# An antibody meets a Dokdonia divalent cation tolerance protein

The starting design is an antibody Fv that sits across the helices and neighbouring loops on one face of a divalent cation tolerance protein from Dokdonia.

Target: MMLLNVVAHSAAQAREITIYLLENKFVAQASIGEKELYELNSDHELQGSKQYVIKGISKALLFDTINKKLRKKYQKRMPTLFAEPLIYMDFEQNKEFLERIVKV

Starting design: VH: EVKLLESGGGLVQPGGSQKLSCAASGFTVNDYSMSWVRQAPGKGLEWIGEIRDYSDDTNYTPSLKDKFIISRDNAKNTLYLQMSKVRSEDTALYYCARQFFDYLLYWGQGTTLTVSS VL: DIVMTQAAFSNPVTLGTSASISCRSSKSVEDDDGFQELYWYLQKPGQSPQLLIYQGSKLSSGVPDRFSSSGSGTDFTLRISRVEAEDVGVYYCAQDYDLPWTFGGGTKLEIK

Backbone model:
Amino acid sequence: MMLLNVVAHSAAQAREITIYLLENKFVAQASIGEKELYELNSDHELQGSKQYVIKGISKALLFDTINKKLRKKYQKRMPTLFAEPLIYMDFEQNKEFLERIVKV
Amino acid sequence: EVKLLESGGGLVQPGGSQKLSCAASGFTVNDYSMSWVRQAPGKGLEWIGEIRDYSDDTNYTPSLKDKFIISRDNAKNTLYLQMSKVRSEDTALYYCARQFFDYLLYWGQGTTLTVSS
Amino acid sequence: DIVMTQAAFSNPVTLGTSASISCRSSKSVEDDDGFQELYWYLQKPGQSPQLLIYQGSKLSSGVPDRFSSSGSGTDFTLRISRVEAEDVGVYYCAQDYDLPWTFGGGTKLEIK
């Protein structure tokens, strides 16, 4: 199992991707969080921007499929996409989540 | 509630120009890719092109790209279709549609352009 | 451009019976992962098109399960079980495998 992370460019993109992932059963569930990204600008001042982070519980074997689908749709506006391994999970929740994700 | 309202149709002489509008409500037009689709009388649907979310990137059906320009005005929350050098075959009902990922989910009611002889 | 081909008319059907509408593409619309980049739209008389089926076989929200789509690659069939009077209209297949997006010519469903 993996925890899929998608850092969207806008709240609307985050919602669109989340609905897409859920409708295709690419994730069992997903959350959308807001974060602030800080970088230094050319004047060495902190420049903050808002980020919209989707986290979804999925199967690791689906990563490449999800990557291709998002890349085809968004191209130059591709969100940042990565995954984190889920090493352990409650056994009842693991069973429920696997049933909600498309078979690979 | 998502709504799309096309306007600006009517009678146009051959060789003329026209600009169609699609007023959006219930969403911000800049947040989504938007398409124009037309339907000639008694004919099927023809995809004209799109403008992508958060950019001015456009794609057109190749045979139509020199005739049409798709743009938007974020302040008015409105999508536009600029037509030039219209011909009788451009007589059609023109729809705007909001894309949702892989498909055209929300459609307007359409506005009719008639090119007179 | 990918050409989508449909017959202009379906065989007329009796209310409550099944109807089938075929669509052929000039090129496979199957992606590398086996997903079919095929869509079905219904345009009821005097109305705008509405999405019925996306990605080959998936029902759009609010579409009754008496609609189904099958097929792969270049040949697809929309099936309507228990046809109702409100199903009258023109059915379009479409692809977004390659730009430009293209529609079939539409198939008119007729009821006896």
């Amino acid at each position: 199992m993996m925890l899929l992370n998608v850092v969207a460019h806008s709240a609307a993109q985050a919602r669109e991707i989340t609905i897409y992932l859920l409708e295709n059963k690419f994730v069992a569930q997903a959350s959308i969080g807001e974060k602030e990204l800080y970088e230094l600008n050319s004047d060495h001042e902190l420049q903050g921007s808002k980020q919209y982070v989707i986290k979804g519980i999925s199967k690791a074997l689906l990563f490449d499929t999800i990557n291709k689908k998002l890349r085809k749709k968004y191209q130059k506006r591709m969100p940042t996409l990565f995954a984190e391994p889920l090493i352990y999970m409650d056994f009842e929740q693991n069973k429920e989540f696997l049933e909600r994700i498309v078979k690979v | 509630e998502v709504k799309l309202l096309e306007s600006g149709g009517g009678l146009v002489q051959p060789g003329g120009s026209q600009k169609l509008s699609c007023a959006a409500s219930g969403f911000t037009v800049n947040d989504y890719s938007m398409s124009w689709v037309r339907q000639a009388p008694g004919k099927g649907l023809e995809w004209i092109g799109e403008i992508r979310d958060y950019s001015d990137d456009t794609n057109y059906t190749p045979s139509l790209k020199d005739k049409f320009i798709i743009s938007r005005d974020n302040a008015k929350n409105t999508l536009y279709l600029q037509m030039s050098k219209v011909r009788s075959e451009d007589t059609a009902l023109y729809y705007c549609a909001r894309q949702f990922f892989d498909y055209l989910l929300y459609w307007g009611q359409g506005t009719t352009l008639t090119v007179s002889s | 451009d990918i050409v989508m081909t449909q017959a202009a008319f379906s065989n007329p059907v009796t209310l409550g019976t099944s109807a089938s509408i075929s669509c052929r593409s000039s090129k496979s619309v199957e992606d590398d992962d086996g997903f079919q980049e095929l869509y079905w739209y219904l345009q009821k008389p005097g109305q705008s098109p509405q999405l019925l089926i996306y990605q080959g076989s998936k029902l759009s929200s609010g579409v009754p399960d008496r609609f189904s789509s099958s097929g792969s690659g270049t040949d697809f069939t929309l099936r309507i079980s228990r046809v109702e009077a409100e199903d009258v209209g023109v059915y379009y297949c479409a692809q977004d495998y390659d730009l430009p997006w293209t529609f079939g010519g539409g198939t008119k469903l007729e009821i006896k």

Binder residues carry H: for the heavy chain or L: for the light chain, and target residues have no prefix. Numbering runs sequentially along each chain rather than following an antibody scheme.

In the middle, H:Phe101 of CDR-H3 nestles among Glu16, Tyr20, Leu70, Lys73 and Tyr74. To one side, CDR-H2 reaches the loop carrying Lys76 and Arg77. To the other, the acidic residues of CDR-L1 face Lys68 and Lys69. These structures, like every change in binding below, are predictions rather than measurements. Each step modifies the baseline, the best design up to that point.

## The charged flanks

Step 1 makes L:E37D, shortening a glutamate that forms a salt bridge with Lys69. The predicted stability of the complex is about the same, so the baseline stays. The aspartate pairs with Lys72 instead, apparently an even trade.

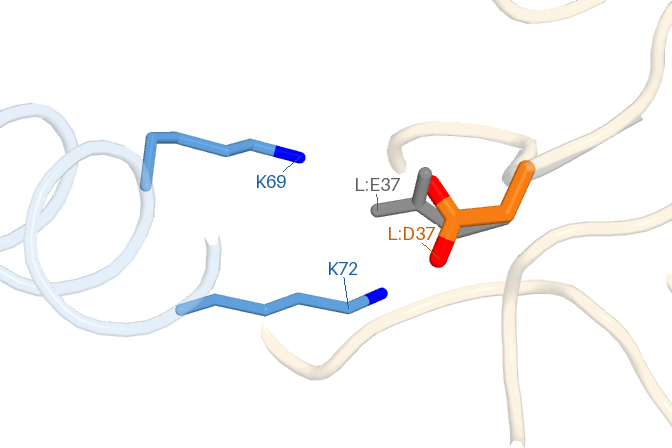
L:E37D with Lys69 and Lys72, showing the old side chain in gray, the new one in orange and target residues in blue. Each close-up shows one of several predicted models, with close polar atoms joined by dashes; the text goes by what most predictions agree on, which may be fewer bonds.

Step 2 combines L:D31S/L:Y54I. L:Asp31 also forms a salt bridge with Lys69, while the framework residue L:Tyr54 grazes Glu23. The pair is predicted to be neutral and is not kept. The serine only brushes Lys69, and the isoleucine finds no lasting partner. H:Phe101 gains contact with Lys69, and H:Tyr32 leaves Ala12. The lost bridge may be dispensable because L:Glu37 remains nearby.

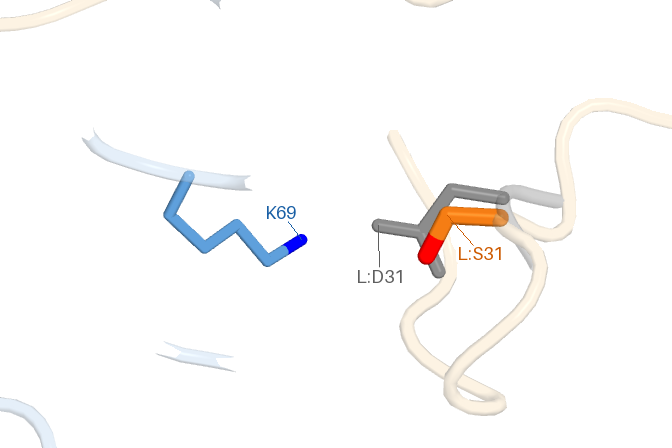
L:D31S beside Lys69.

Step 3 brings H:D53Q/H:Y54D to CDR-H2, where H:Asp53 forms a salt bridge with Arg77 and H:Tyr54 lies against Ser10 and Arg77. Predicted stability hardly moves, and the baseline stands. The glutamine rests on Gln13, the new aspartate takes over the bridge, and H:Tyr32 again loses Ala12. Arg77 seems able to accept an acid from either position.

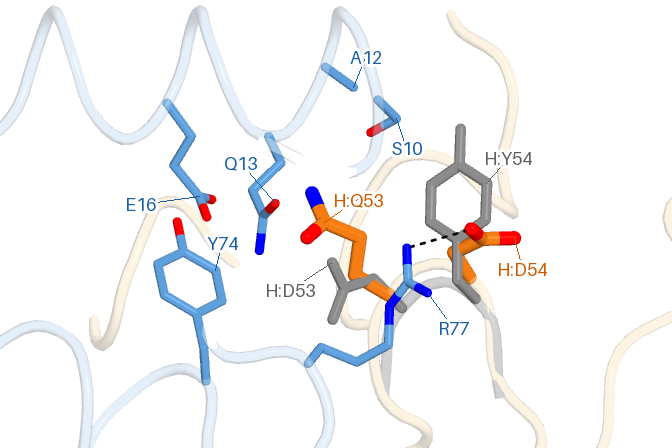
H:D53Q/H:Y54D among Ser10, Gln13, Arg77 and their neighbours.

## The central pocket and CDR-L2

Step 4 tries H:F101I/L:Y54D. Besides filling the central pocket, H:Phe101 makes backbone hydrogen bonds with Glu16 and Lys73; L:Tyr54 only skims Glu23. The substitutions are predicted to leave the complex about as stable as before, and neither is retained. Isoleucine preserves much of the packing but loses Leu70 and the bond to Glu16, while the aspartate has no steady contact. H:Phe100 picks up Tyr20, and H:Tyr32 loses Ala12. A branched hydrophobe, helped by its neighbour, may fill enough of the pocket.

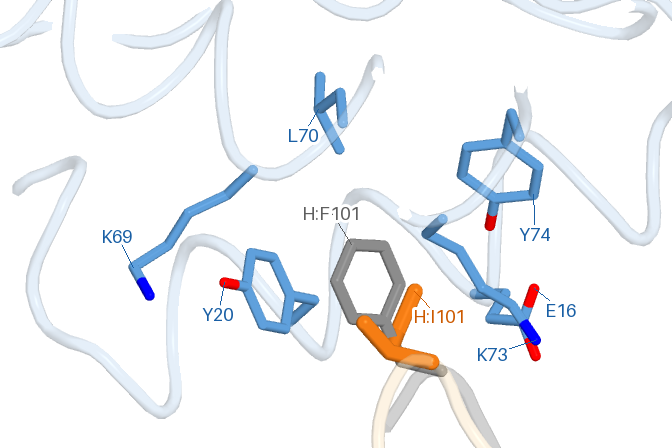
H:F101I surrounded by Glu16, Tyr20, Lys69, Leu70, Lys73 and Tyr74.

Step 5, L:K58R, replaces a lysine that hydrogen bonds to Asn24. No real change in stability is predicted, so the lysine stays. Arginine keeps the bond and adds packing on Asn24, suggesting that either long donor will serve.

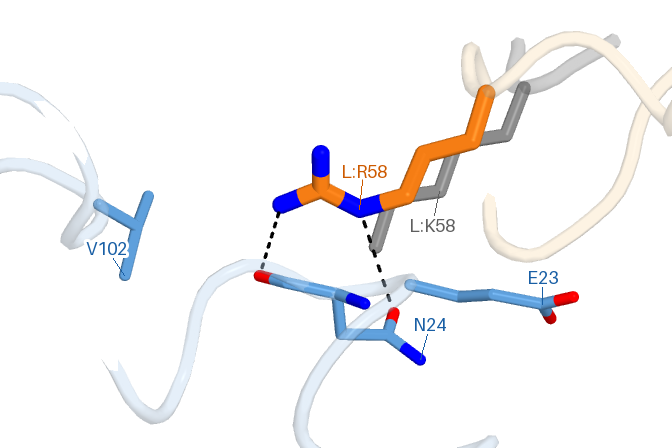
L:K58R near Glu23, Asn24 and Val102.

Step 6, H:F101L/L:Q55Y, changes the pocket phenylalanine and a glutamine in light contact with Tyr20 and Asn24. It is predicted to destabilize the complex severely and is dropped. The antibody cannot be placed reliably, so there are no new contacts to interpret. Since isoleucine was tolerated, losing the ring is an incomplete explanation. Leucine's shape, the bulky tyrosine or both could be responsible.

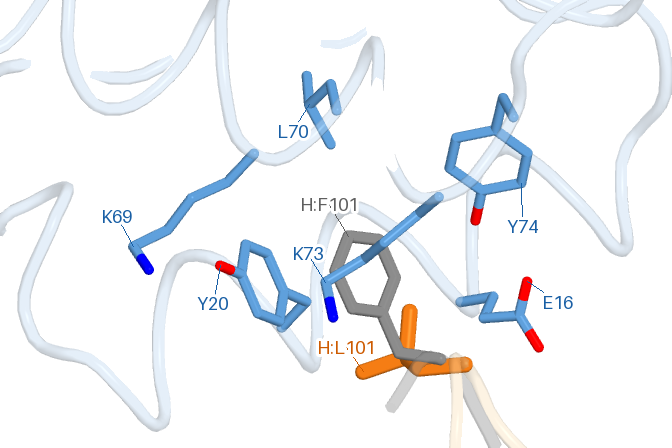
H:F101L with Glu16, Tyr20, Leu70, Lys73 and Tyr74.

## CDR-L1 and the neighbouring pocket

Step 7 reverses a charge with L:D33K. The aspartate lies against Thr65 and forms a salt bridge with Lys68. This substitution is predicted to stabilize the complex, and it enters the baseline. The lysine gives up those contacts and rests on Val104, while H:Arg52 gains packing on Gln75 and H:Tyr32 loses Ala12. The contacts do not clearly explain the gain, though a long side chain may suit the reach to Val104, and a positive charge may ease repulsion within this very acidic loop.

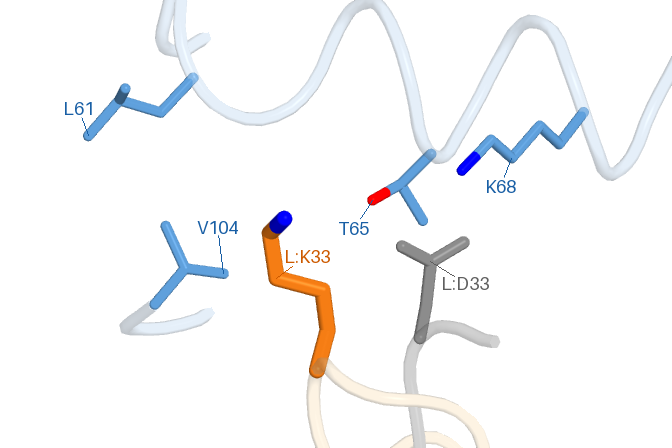
L:D33K with Leu61, Thr65, Lys68 and Val104.

Step 8, H:F101G/L:Y97F, removes the side chain from the central pocket and the hydroxyl from L:Tyr97, a residue with a backbone hydrogen bond to Lys72. A large destabilization is predicted, and the baseline is unchanged. No dependable binding geometry emerges. An emptied pocket is the likelier cause, although the substitutions are not tested separately.

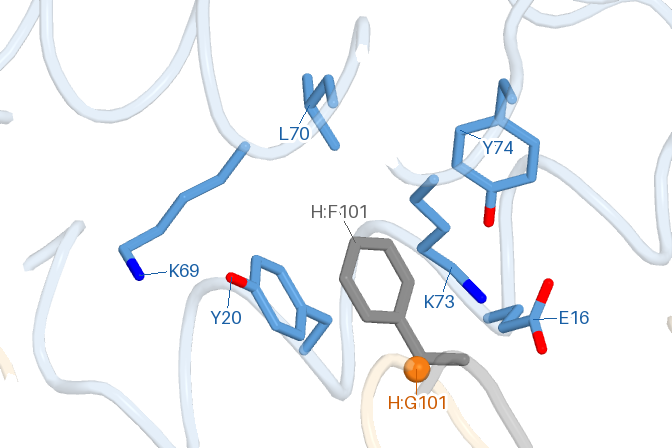
H:F101G amid Glu16, Tyr20, Leu70, Lys73 and Tyr74.

Step 9 makes L:F35L. In the baseline, this phenylalanine lies against Phe26, Thr65, Lys69 and Val102. The swap is predicted to destabilize the complex and is discarded. Leucine makes only glancing contact with Tyr20, Asn24 and Lys69. New contacts elsewhere (H:Ser55 with Arg77, L:Lys33 with Thr65, L:Lys58 with the Glu23 backbone) do not compensate. The broad, flat ring probably covers a surface that leucine cannot span.

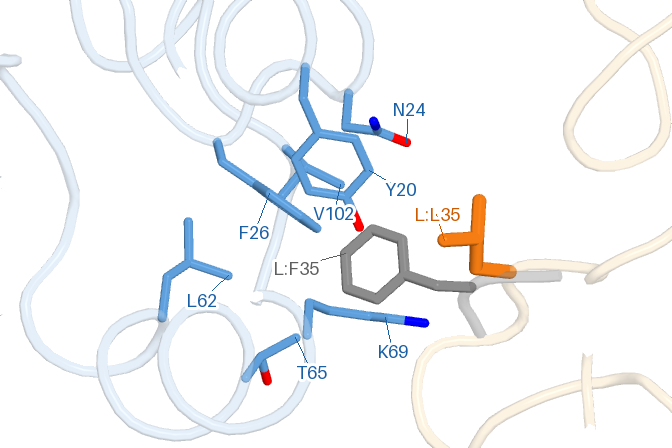
L:F35L beside Phe26, Thr65, Lys69, Val102 and nearby target residues.

## Across the heavy-chain loops

Step 10, H:Y54S/H:F101S, puts serines in place of the tyrosine on Ser10 and Arg77 and the phenylalanine in the pocket. Together they are predicted to destabilize the complex sharply, so neither is kept. The model gives no trustworthy placement. A small polar residue probably suits the hydrophobic pocket poorly, though losing the tyrosine may contribute.

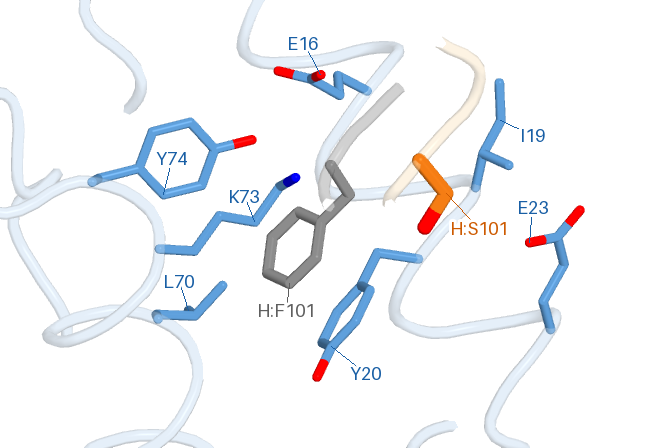
H:F101S with Glu16, Ile19, Tyr20, Glu23, Leu70, Lys73 and Tyr74.

Step 11 makes H:Y32H in CDR-H1, where the tyrosine now just brushes Arg15 and Glu16. The predicted effect is negligible, and the baseline holds. Histidine makes no persistent contact, consistent with a peripheral position.

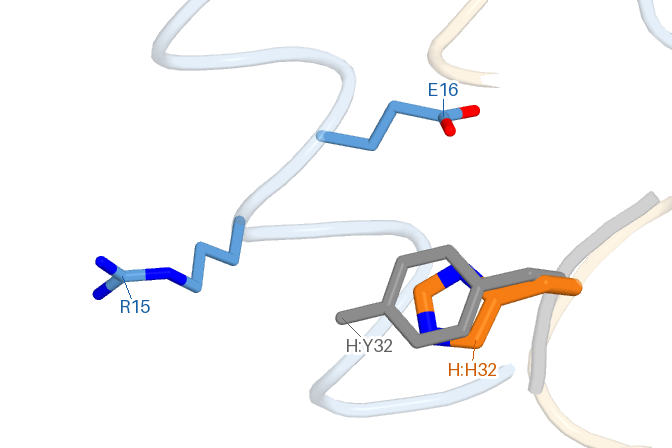
H:Y32H near Arg15 and Glu16.

Step 12 pairs H:R52L/H:Y103R. H:Arg52 lies against Gln75 and hydrogen bonds to it, while H:Tyr103 hardly reaches Glu23. The combination is predicted to stabilize the complex and becomes the baseline. Leucine keeps the Gln75 packing, and the new arginine forms a salt bridge with Glu23. H:Asn59 now hydrogen bonds to Gln75, and H:Asp53 and H:Ser55 add contacts with Arg77. The H:Asp57 bridge to Lys76 and the L:Tyr97 bond to Lys72 disappear. Giving Glu23 a charged partner plausibly helps, but neither substitution can be credited alone.

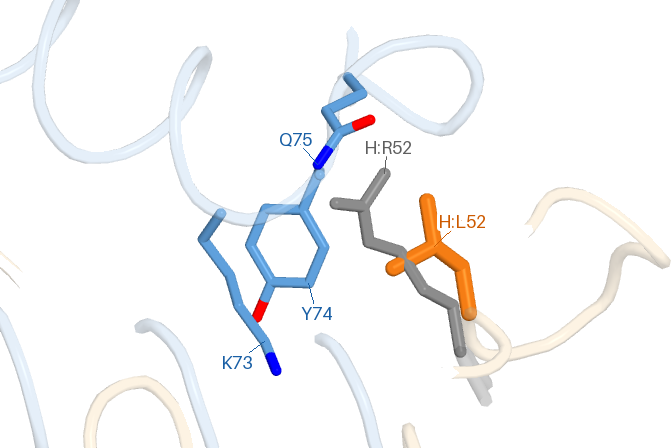
H:R52L alongside Lys73, Tyr74 and Gln75.

Step 13 introduces H:Y54H/H:F100L/L:W101F. H:Tyr54 touches Ser10 and Arg77, with a backbone hydrogen bond to the latter. H:Phe100 rests on Glu16 and Ile19, and L:Trp101 has no regular target contact. The trio is predicted to stabilize the complex and is carried forward.

Histidine packs against Ser10 and hydrogen bonds to it, leucine only grazes Glu16 and Ile19, and L:Phe101 still lacks a steady target partner. L:Tyr97 regains its bond and L:Lys58 settles against Asn24, but H:Asn59 loses its bond and H:Asp53 approaches the like-charged Glu16. The Ser10 bond may help, as might repacking within the antibody; these mixed changes do not single out a cause.

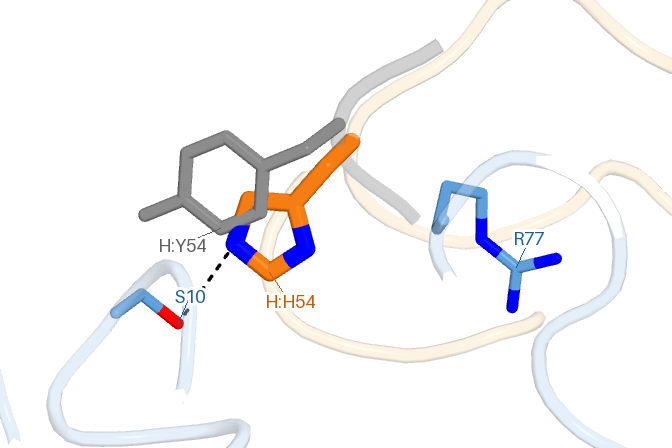
H:Y54H with Ser10 and Arg77.

Step 14, H:H54R, replaces the histidine bonded to Ser10. The complex is predicted to be about equally stable, so histidine remains. Arginine keeps the packing without the hydrogen bond, which suggests that the bond is not essential.

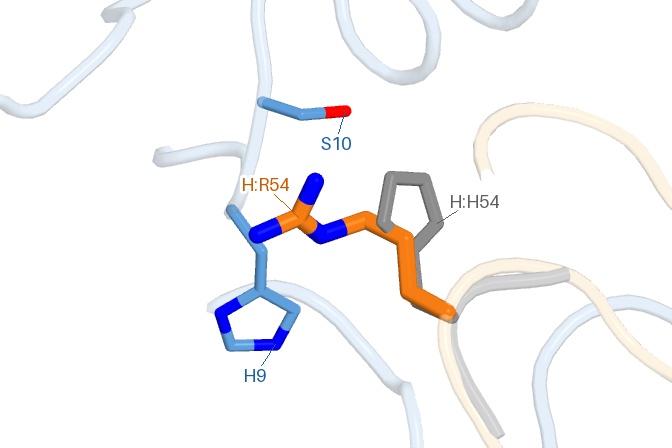
H:H54R next to His9 and Ser10.

Step 15, H:F101E/L:K58R/L:Y97N, alters the pocket phenylalanine, the lysine on Asn24 and the tyrosine with a backbone bond to Lys72. It is predicted to destabilize the complex greatly and is set aside. No reliable bound structure results. L:K58R was neutral on an earlier baseline, so suspicion falls on burying a negative charge beside Glu16, with a possible contribution from L:Y97N.

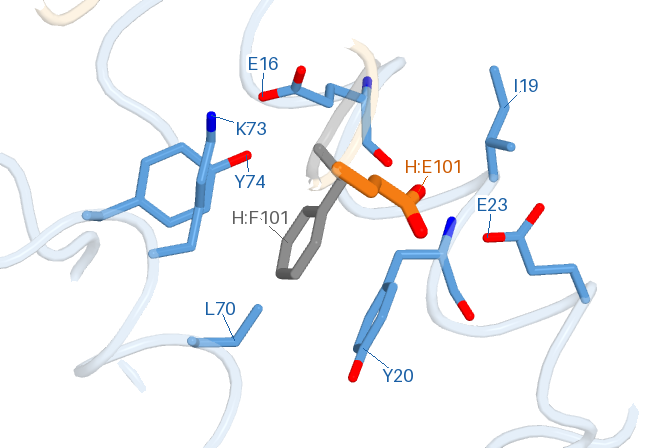
H:F101E laid onto the earlier design's pose, with Glu16, Tyr20, Leu70, Lys73 and Tyr74.

## The whole interface

The best design comes from step 13 and carries H:R52L/H:Y54H/H:F100L/H:Y103R/L:D33K/L:W101F. Its complex is predicted to be far more stable than the starting one, with moderate confidence in the modelled interface.

Final design: VH: EVKLLESGGGLVQPGGSQKLSCAASGFTVNDYSMSWVRQAPGKGLEWIGEILDHSDDTNYTPSLKDKFIISRDNAKNTLYLQMSKVRSEDTALYYCARQLFDRLLYWGQGTTLTVSS VL: DIVMTQAAFSNPVTLGTSASISCRSSKSVEDDKGFQELYWYLQKPGQSPQLLIYQGSKLSSGVPDRFSSSGSGTDFTLRISRVEAEDVGVYYCAQDYDLPFTFGGGTKLEIK

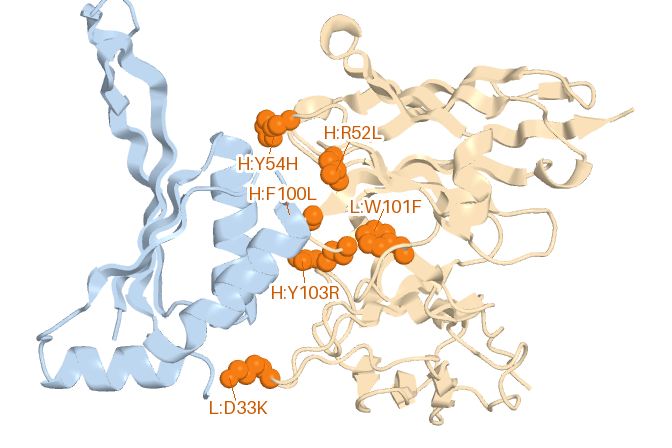
The final complex, with the target in pale blue, the binder in pale orange and side chains that differ from the start as orange spheres.

The predictions favor a binder anchored by H:Phe101, in the pocket lined by Tyr20, Leu70 and Tyr74, and by L:Phe35, against Phe26, Thr65 and Lys69. The pocket appears to need a sizeable, well-fitting hydrophobe. Isoleucine is tolerated, whereas designs with leucine, glycine, serine or glutamate there fare much worse, though always alongside other substitutions. At L:Phe35, the ring is preferred to leucine.

Around these anchors, the favored design matches charges: H:Arg103 with Glu23, an acid in CDR-H2 with Arg77, and CDR-L1 acids with Lys69. Individual salt bridges are often negotiable, and L:Lys33 is preferred even to an aspartate that makes one. H:Tyr32, H:His54 and L:Lys58 each accept a replacement with little predicted effect. Overall, the predictions favor varying the polar rim while avoiding small or charged side chains in the central pocket and keeping the ring against Phe26.